# Designing a nanobody against a DUF4377 domain-containing protein

The target, a DUF4377 domain-containing protein from Bacteroidota: MKNLIYIPIILLIIFACEKESTIVKVQYKVRKAYSETEITYRDVEKNLKTEMVDFQSGEDVWQYSFEGEKGDIVYISTRYVDSTSSVKVQVLLDGKIYKEGSSNNEPGIYVTISGTIPY

The starting nanobody, numbered sequentially along its chain: QVQLVESGGGLVQAGGSLRLSCAASGFTSDKLVMRWYRQAPGKEREWVAAIRTANGSTYYADSVKGRFTISRDNAKNTVYLQMNSLKPEDTAVYYCNVVDEDDPDDDQQYWGQGTQVTVSA

The two are predicted to dock like this:
């Protein structure tokens, strides 16, 4: 009976101590858009990429996900020109909203989120 | 409690017109996106039209532009779909959909039970 208790406890402690991570799941989301929208973002290879996305119904969500590290830079910027459109931009870290921004229905502006993944 | 009540479906000959209604009640937000979808037999459900209550902007799928008009009654949270120049390929069950524009993940979408539109040749 004493030997069975020791073995499970040691295994749980060792497993818990080995679960250290500097890795963070990063998600960029672009949503609430009704027209062609320019999206520029820093990708997993630390390059800036630009995509032109044709939104229509406000239902569609553009997403880019990658694994980053604490201290890494996150960056996404969006712009649309159609005065009937909008945009909401979100950056999530490990599934929780880190930062978000909205055009507030103003066309032609850049909605930009940038920052460093907190330690 | 949120309710969506659809009406106005029926049988019509090609070239005819129908007007669909969706009465929405029980919403606490005044910033809604109200939409129409349709599903034909053997096909996936497709988006048809949308209206944003915050600014009155309207949006249409390419297949219905110039033939369908979405509108709403500001006083009653009722959305309409005026369907003109109907074609047999417009035959489908039409669904009303409502979402709060400020919902960050669209977790609260509401759907009607659907109304049948049948367009005969």
């Amino acid at each position: 009976m004493k030997n069975l208790i020791y073995i499970p406890i040691i295994l749980l402690i060792i497993f818990a101590c080995e679960k250290e991570s500097t890795i963070v799941k990063v998600q960029y989301k672009v949503r609430k858009a009704y027209s062609e929208t320019e999206i520029t973002y820093r990708d997993v290879e630390k390059n800036l990429k630009t995509e032109m996305v044709d939104f229509q119904s406000g239902e569609d969500v553009w997403q880019y996900s990658f694994e980053g590290e604490k201290g890494d830079i996150v960056y996404i910027s969006t712009r649309y020109v159609d005065s009937t459109s909008s945009v909401k931009v979100q950056v999530l870290l490990d599934g929780k909203i880190y930062k978000e921004g909205s055009s507030n229905n103003e066309p032609g502006i850049y909605v930009t989120i940038s920052g460093t993944i907190p330690y | 409690q949120v309710q969506l009540v659809e009406s106005g479906g029926g049988l019509v000959q090609a070239g005819g017109s129908l007007r669909l209604s969706c009465a929405a009640s029980g919403f606490t937000s005044d910033k809604l996106v109200m939409r129409w979808y349709r599903q034909a037999p053997g096909k996936e459900r497709e988006w048809v039209a949308a209206i944003r209550t915050a600014n009155g902007s309207t949006y249409y799928a390419d297949s219905v532009k110039g033939r369908f008009t979405i509108s709403r009654d500001n006083a009653k949270n009722t959305v309409y779909l005026q369907m003109n120049s109907l074609k047999p390929e417009d035959t489908a069950v039409y669904y009303c959909n409502v979402v709060d524009e400020d919902d960050p993940d669209d977790d609260q979408q509401y759907w009607g039970q659907g109304t049948q539109v049948t367009v005969s040749a």

All structures and binding outcomes here are computed predictions, not measurements.

## Mutant 1

Problem: Is the binder edit p.Arg35Asn likely to hurt the interaction?

Solution: Yes, it is predicted to. In CDR1, Arg35 lies against target Glu59, while the mutant has no reliable pose. Short, neutral asparagine may lack the reach and charge that suit this acidic neighbor. The starting design remains the template, the best design so far.

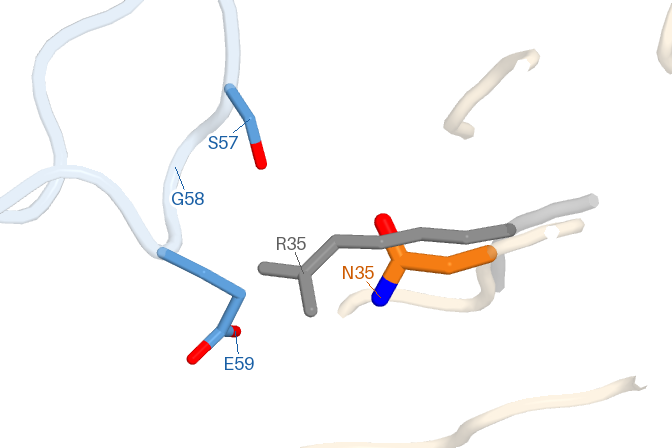
The p.Arg35Asn edit near target Ser57, Gly58 and Glu59, with the old side chain gray, the new one orange and target residues blue. The close-ups each come from a single predicted structure, whose polar contacts are dashed; a bond that most other predictions lack is treated as absent in the text.

## Mutant 2

Problem: Could p.Glu101Ala boost affinity for the target?

Solution: No, predicted binding falls. Glu101 in CDR3 hydrogen-bonds to target Lys32 through its backbone. Alanine has that backbone too, yet cannot be placed with confidence, so the acid may contribute through charge or loop shape. The template stays.

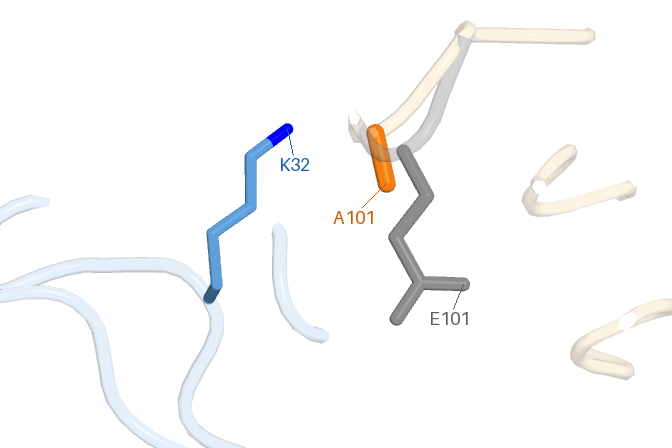
The p.Glu101Ala mutant laid onto the earlier pose, beside target Lys32.

## Mutant 3

Problem: What is the net effect of p.Arg52Leu/p.Pro104Trp?

Solution: A predicted loss, so neither edit is kept. Arg52 in CDR2 rests on target Tyr34 and hydrogen-bonds to target Asn105 and the Thr84 backbone. The backbone of Pro104 in CDR3 bonds to target Arg31. Leucine cannot make arginine's side-chain bonds and tryptophan adds bulk, but the mutant's pose is uncertain and either could be responsible.

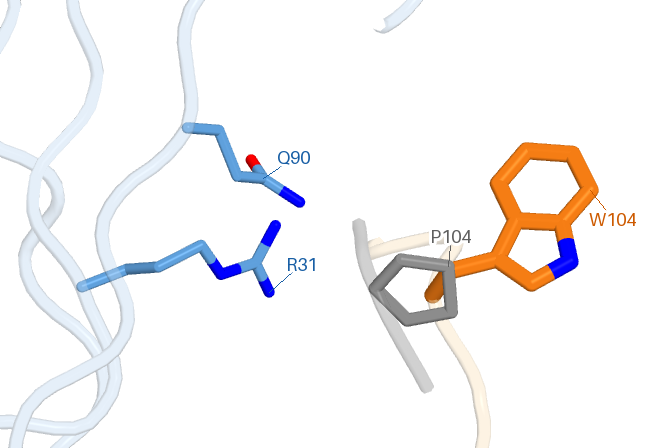
The p.Pro104Trp edit laid onto the earlier pose, near target Arg31 and Gln90.

## Mutant 4

Problem: Is p.Tyr59Ile going to bind the target worse?

Solution: Yes, worse in the prediction, with no dependable pose. Tyr59 in CDR2 packs against target Tyr34 and Thr84 and hydrogen-bonds to the latter's backbone. Isoleucine offers neither ring nor hydroxyl, suggesting that hydrophobicity alone is insufficient. Tyrosine stays.

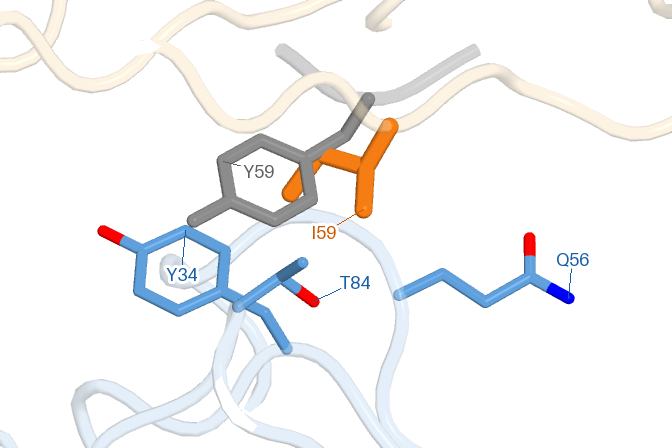
The p.Tyr59Ile edit near target Tyr34, Gln56 and Thr84.

## Mutant 5

Problem: How does p.Ser57Gly/p.Asp103Met/p.Pro104Asn bind compared with the template?

Solution: It is predicted to bind far more tightly and becomes the template. In CDR2, Gly57 only grazes target Thr84, as serine did. In CDR3, Met103 keeps the backbone bond to target Lys32, while Asn104 gives up proline's bond to target Arg31 and merely brushes target Arg31, Lys88 and Gln90.

Binder Asn55 gains a hydrogen bond to the target's Thr84 backbone, but binder Asp105 and Asp106 lose salt bridges to target Arg31 and Lys32, respectively. These contacts hardly explain so large a gain. Removing proline may let the loop resettle, though no edit can be credited alone.

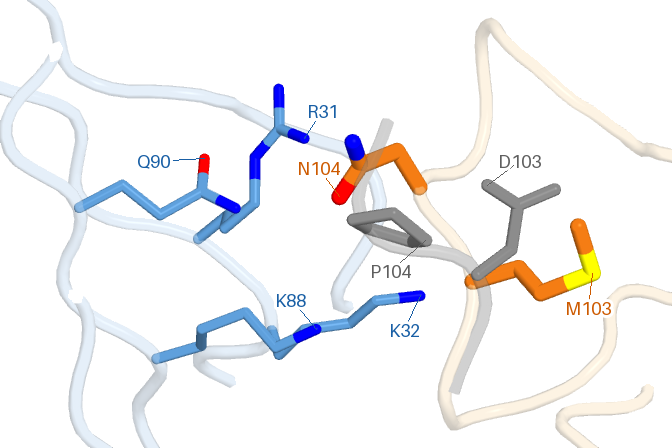
The p.Asp103Met/p.Pro104Asn edits near target Arg31, Lys32, Lys88 and Gln90.

## Mutant 6

Problem: Does the binder do better with p.Arg52Lys/p.Asp100Thr/p.Glu101Tyr?

Solution: No, predicted binding is far worse, and the template stands. Lysine keeps Arg52's charge but lacks its flat, multiply bonding tip. The other edits remove two CDR3 acids near target Lys32, which Asp100 skims and Glu101 bonds through its backbone. No trustworthy pose emerges to show which loss matters.

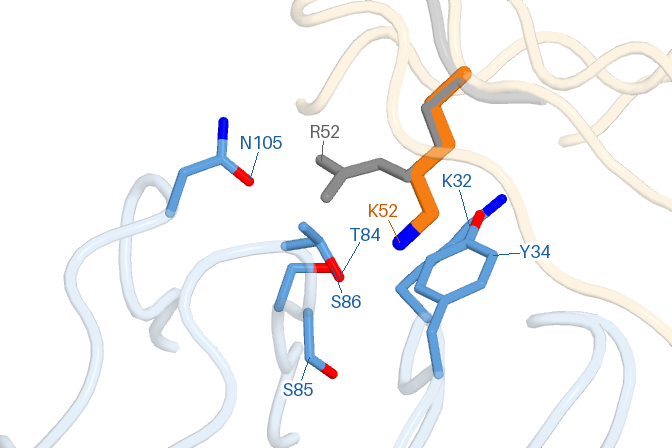
The p.Arg52Lys edit laid onto the earlier pose, near target Tyr34, Thr84 and Asn105.

## Mutant 7

Problem: Is p.Tyr59Thr/p.Asp100Gly/p.Asp102Pro likely to harm the interaction?

Solution: Yes, the predicted harm is large, so the edits are dropped. Threonine is probably too short to replace Tyr59 against target Tyr34 and Thr84. Binder Asp100 and Asp102 only lightly contact target Lys32 and Lys88, respectively, but glycine and proline could reshape CDR3. With the pose unresolved, these causes cannot be separated.

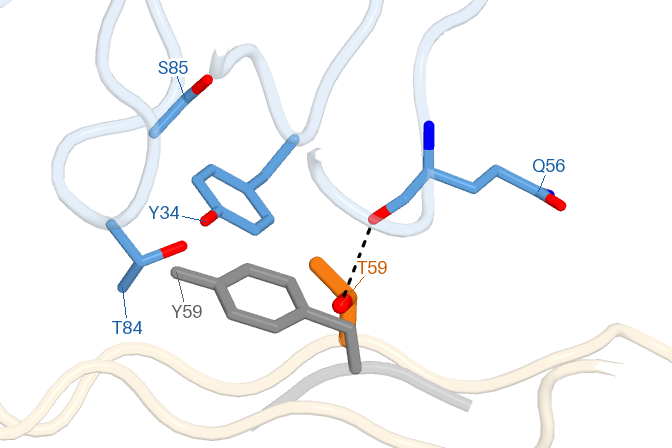
The p.Tyr59Thr edit near target Tyr34, Gln56, Thr84 and Ser85.

## Mutant 8

Problem: Could p.Val33Thr/p.Asn55Gly/p.Asp105His strengthen binding?

Solution: No, it is expected to weaken binding greatly, and the template holds. Val33 in CDR1 leans on target Tyr34, Asn55 bonds to the target's Thr84 backbone, and Asp105 now forms a salt bridge with target Lys32. The mutant docks without confidence. Added polarity, a missing amide and a lost charge could each contribute.

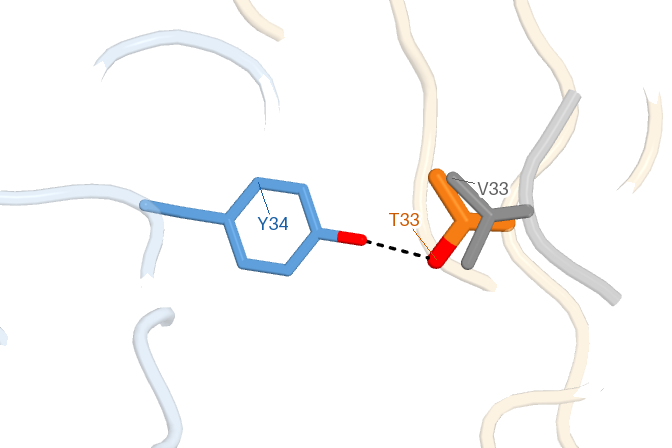
The p.Val33Thr edit beside target Tyr34.

## Mutant 9

Problem: What is the net effect on binding of p.Arg52Glu/p.Asn55Phe/p.Tyr59Ile?

Solution: A large predicted loss, leaving the template unchanged. All three original CDR2 residues hydrogen-bond to the target's Thr84 backbone. Their replacements reverse one charge and remove the side-chain donors, which plausibly explains the absence of a convincing pose. Ile59 was already unfavorable alone in the starting design.

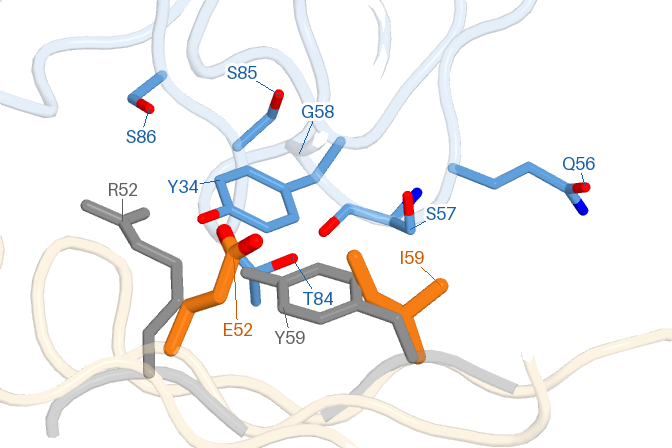
The p.Arg52Glu/p.Tyr59Ile edits laid onto the earlier pose, near target Tyr34, Gln56 and Thr84.

## Mutant 10

Problem: Will p.Arg52Tyr/p.Asp100Trp bind worse?

Solution: Yes, far worse by prediction, so it is set aside. Tyrosine may be unable to reproduce Arg52's bonds to target Thr84 and Asn105, while tryptophan puts a large ring where Asp100 just reaches target Lys32. The pose is too uncertain to assign blame.

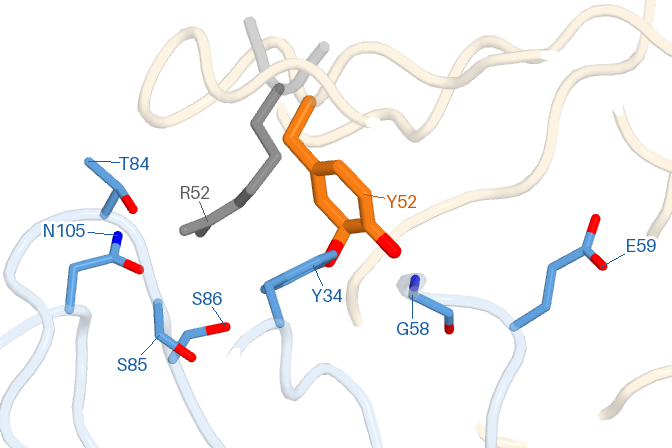
The p.Arg52Tyr edit near target Tyr34, Thr84 and Asn105.

## Mutant 11

Problem: How does p.Asn55His compare with the template?

Solution: It binds more tightly in the model and becomes the template. Asparagine's hydrogen bond to the target's Thr84 backbone gives way to histidine packing against target Thr84 and Asn105. The broader contact of a polar ring with these loop residues may outweigh the lost bond.

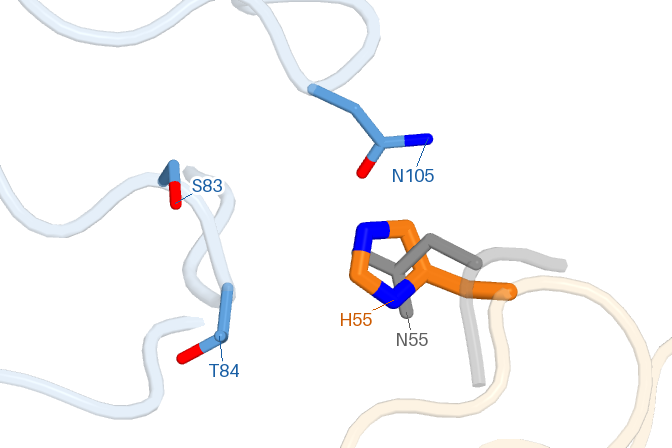
The p.Asn55His edit near target Ser83, Thr84 and Asn105.

## Mutant 12

Problem: Does the binder bind better with p.His55Asn/p.Glu101Asp?

Solution: Yes, predicted binding improves, and both edits are carried forward. The restored Asn55 packs against target Thr84 and Asn105 and hydrogen-bonds to both. Asp101 loses the backbone bond to target Lys32 and has no stable target contact.

Elsewhere, binder Val33 gains packing on target Tyr34, Arg52 switches its bond from target Asn105 to target Asn104, and Tyr59 trades packing on target Thr84 for another hydrogen bond to it. Binder Met103 loses its backbone bond to target Lys32.

This design differs from mutant 5 only at position 101, which isolates the benefit of aspartate. The shorter acid probably acts indirectly, by repositioning CDR3.

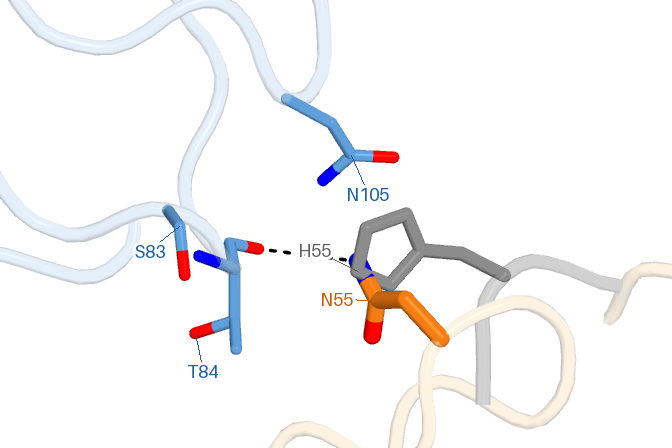
The p.His55Asn edit near target Ser83, Thr84 and Asn105.

## Mutant 13

Problem: Is p.Asn104Gln likely to hurt the interaction?

Solution: No, predicted binding stays about the same. Binder residue 104 now bonds to target Lys32 through its backbone, and the longer amide preserves that bond. The template keeps asparagine.

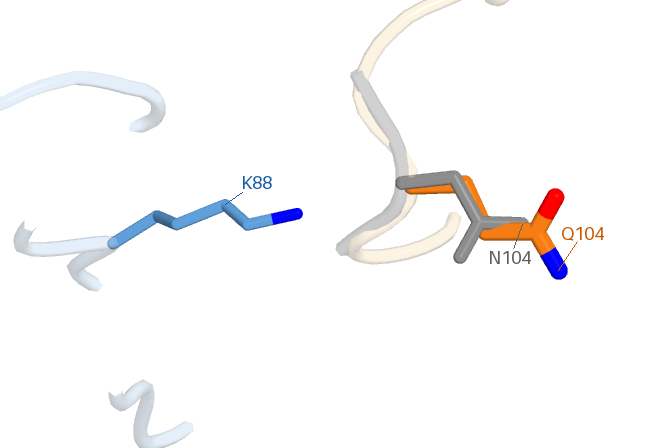
The p.Asn104Gln edit near target Lys88.

## Mutant 14

Problem: Could p.Asp102Glu raise affinity?

Solution: No, binding is expected to stay level. Both acids hydrogen-bond to target Lys32 through the CDR3 backbone, so the extra length apparently matters little. Aspartate is retained.

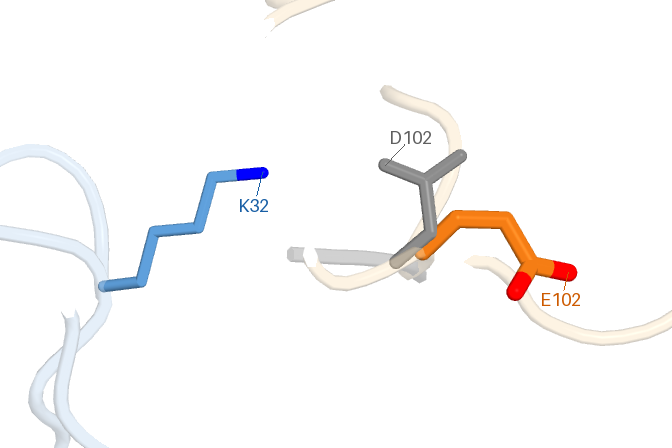
The p.Asp102Glu edit beside target Lys32.

## Mutant 15

Problem: What is the net effect of p.Met103Phe/p.Gln109Met?

Solution: A large loss in predicted binding, so the template remains. Met103 packs against target Lys32, Ser86 and Ser102 and makes a backbone bond to target Lys88, whereas Phe103 has only a backbone bond to target Lys32. Also in CDR3, Gln109 hydrogen-bonds to target Glu59, which methionine scarcely touches.

Binder Arg52 regains its bond to target Asn105 and Tyr59 its packing on target Thr84, evidently without compensating. The rigid ring, the missing amide or both may be at fault.

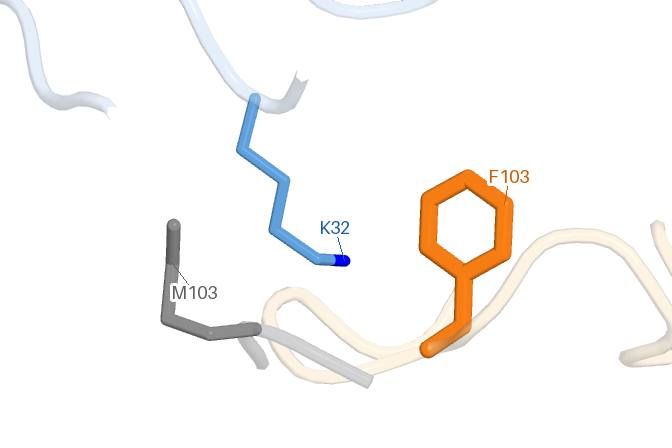
The p.Met103Phe edit beside target Lys32, with the old binder laid onto the new pose.

## Mutant 16

Problem: Is p.Val33Ala/p.Asp105Asn going to bind worse?

Solution: Yes, it is predicted to, and neither edit is kept. Ala33 still meets target Tyr34, with a smaller side chain. Asp105 has a salt bridge to target Lys88 and a hydrogen bond to target Gln90, despite sitting near target Glu100. Neutral Asn105 avoids that repulsion but makes only a backbone bond to target Lys32.

Binder Arg52 exchanges target Asn104 for target Ser86 and Asn105, and binder Asp101 gains a bond to target Tyr34. Meanwhile, binder Asn55 stops packing on target Thr84, and Gln109 loses its bond to target Glu59. The lost salt bridge is a plausible cause, but alanine may share the blame.

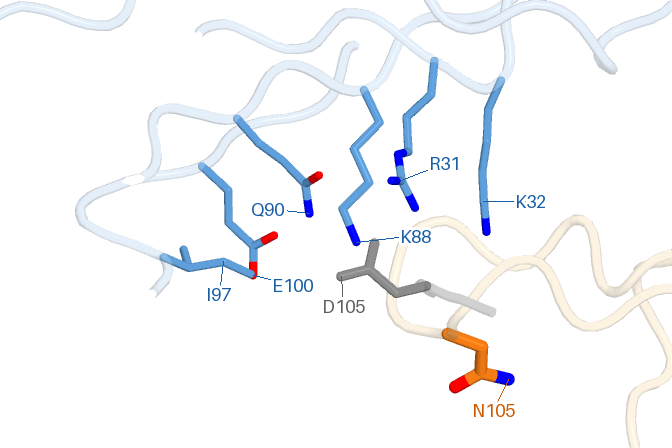
The p.Asp105Asn edit near target Lys32, Lys88, Gln90 and Glu100.

## What the predictions favor

The best design is mutant 12, carrying p.Ser57Gly/p.Glu101Asp/p.Asp103Met/p.Pro104Asn. It has a confidently modelled interface and is predicted to bind far better than the start.

Its sequence: QVQLVESGGGLVQAGGSLRLSCAASGFTSDKLVMRWYRQAPGKEREWVAAIRTANGGTYYADSVKGRFTISRDNAKNTVYLQMNSLKPEDTAVYYCNVVDDDMNDDDQQYWGQGTQVTVSA

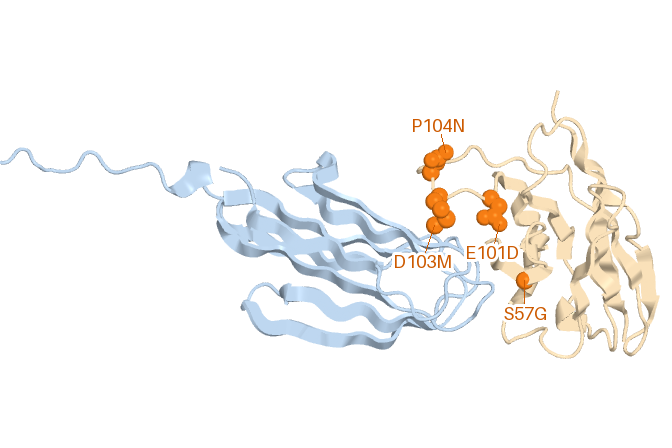
The final complex, with the target pale blue, the binder pale orange and side chains that differ from the start as orange spheres.

Around target Tyr34, Thr84, Asn104 and Asn105, the predictions favor side chains that both pack and hydrogen-bond: binder Arg52, Asn55 and Tyr59, with Val33 adding nonpolar contact. Histidine also suits position 55. Every mutant replacing Arg52 or Tyr59 fares worse, although only Tyr59 is tested alone.

Along target Gln56 to Glu59, the modelled interface uses binder Trp47 for packing and Arg35, Tyr37 and Gln109 as hydrogen-bond donors.

Facing target Lys32 and Lys88, the predictions favor an acidic CDR3, with salt bridges from Asp107 and Asp105, a short acid at 101 and flexible methionine at 103. Binder positions 102 and 104 bond through their backbones and tolerate slightly longer relatives.

The changes to avoid are shortening Arg35 to asparagine, losing the ring and hydroxyl of Tyr59, and removing the acid at 101. Neutralizing Asp105 or putting bulky aromatics into CDR3 also looks unfavorable, though that evidence comes only from combined edits.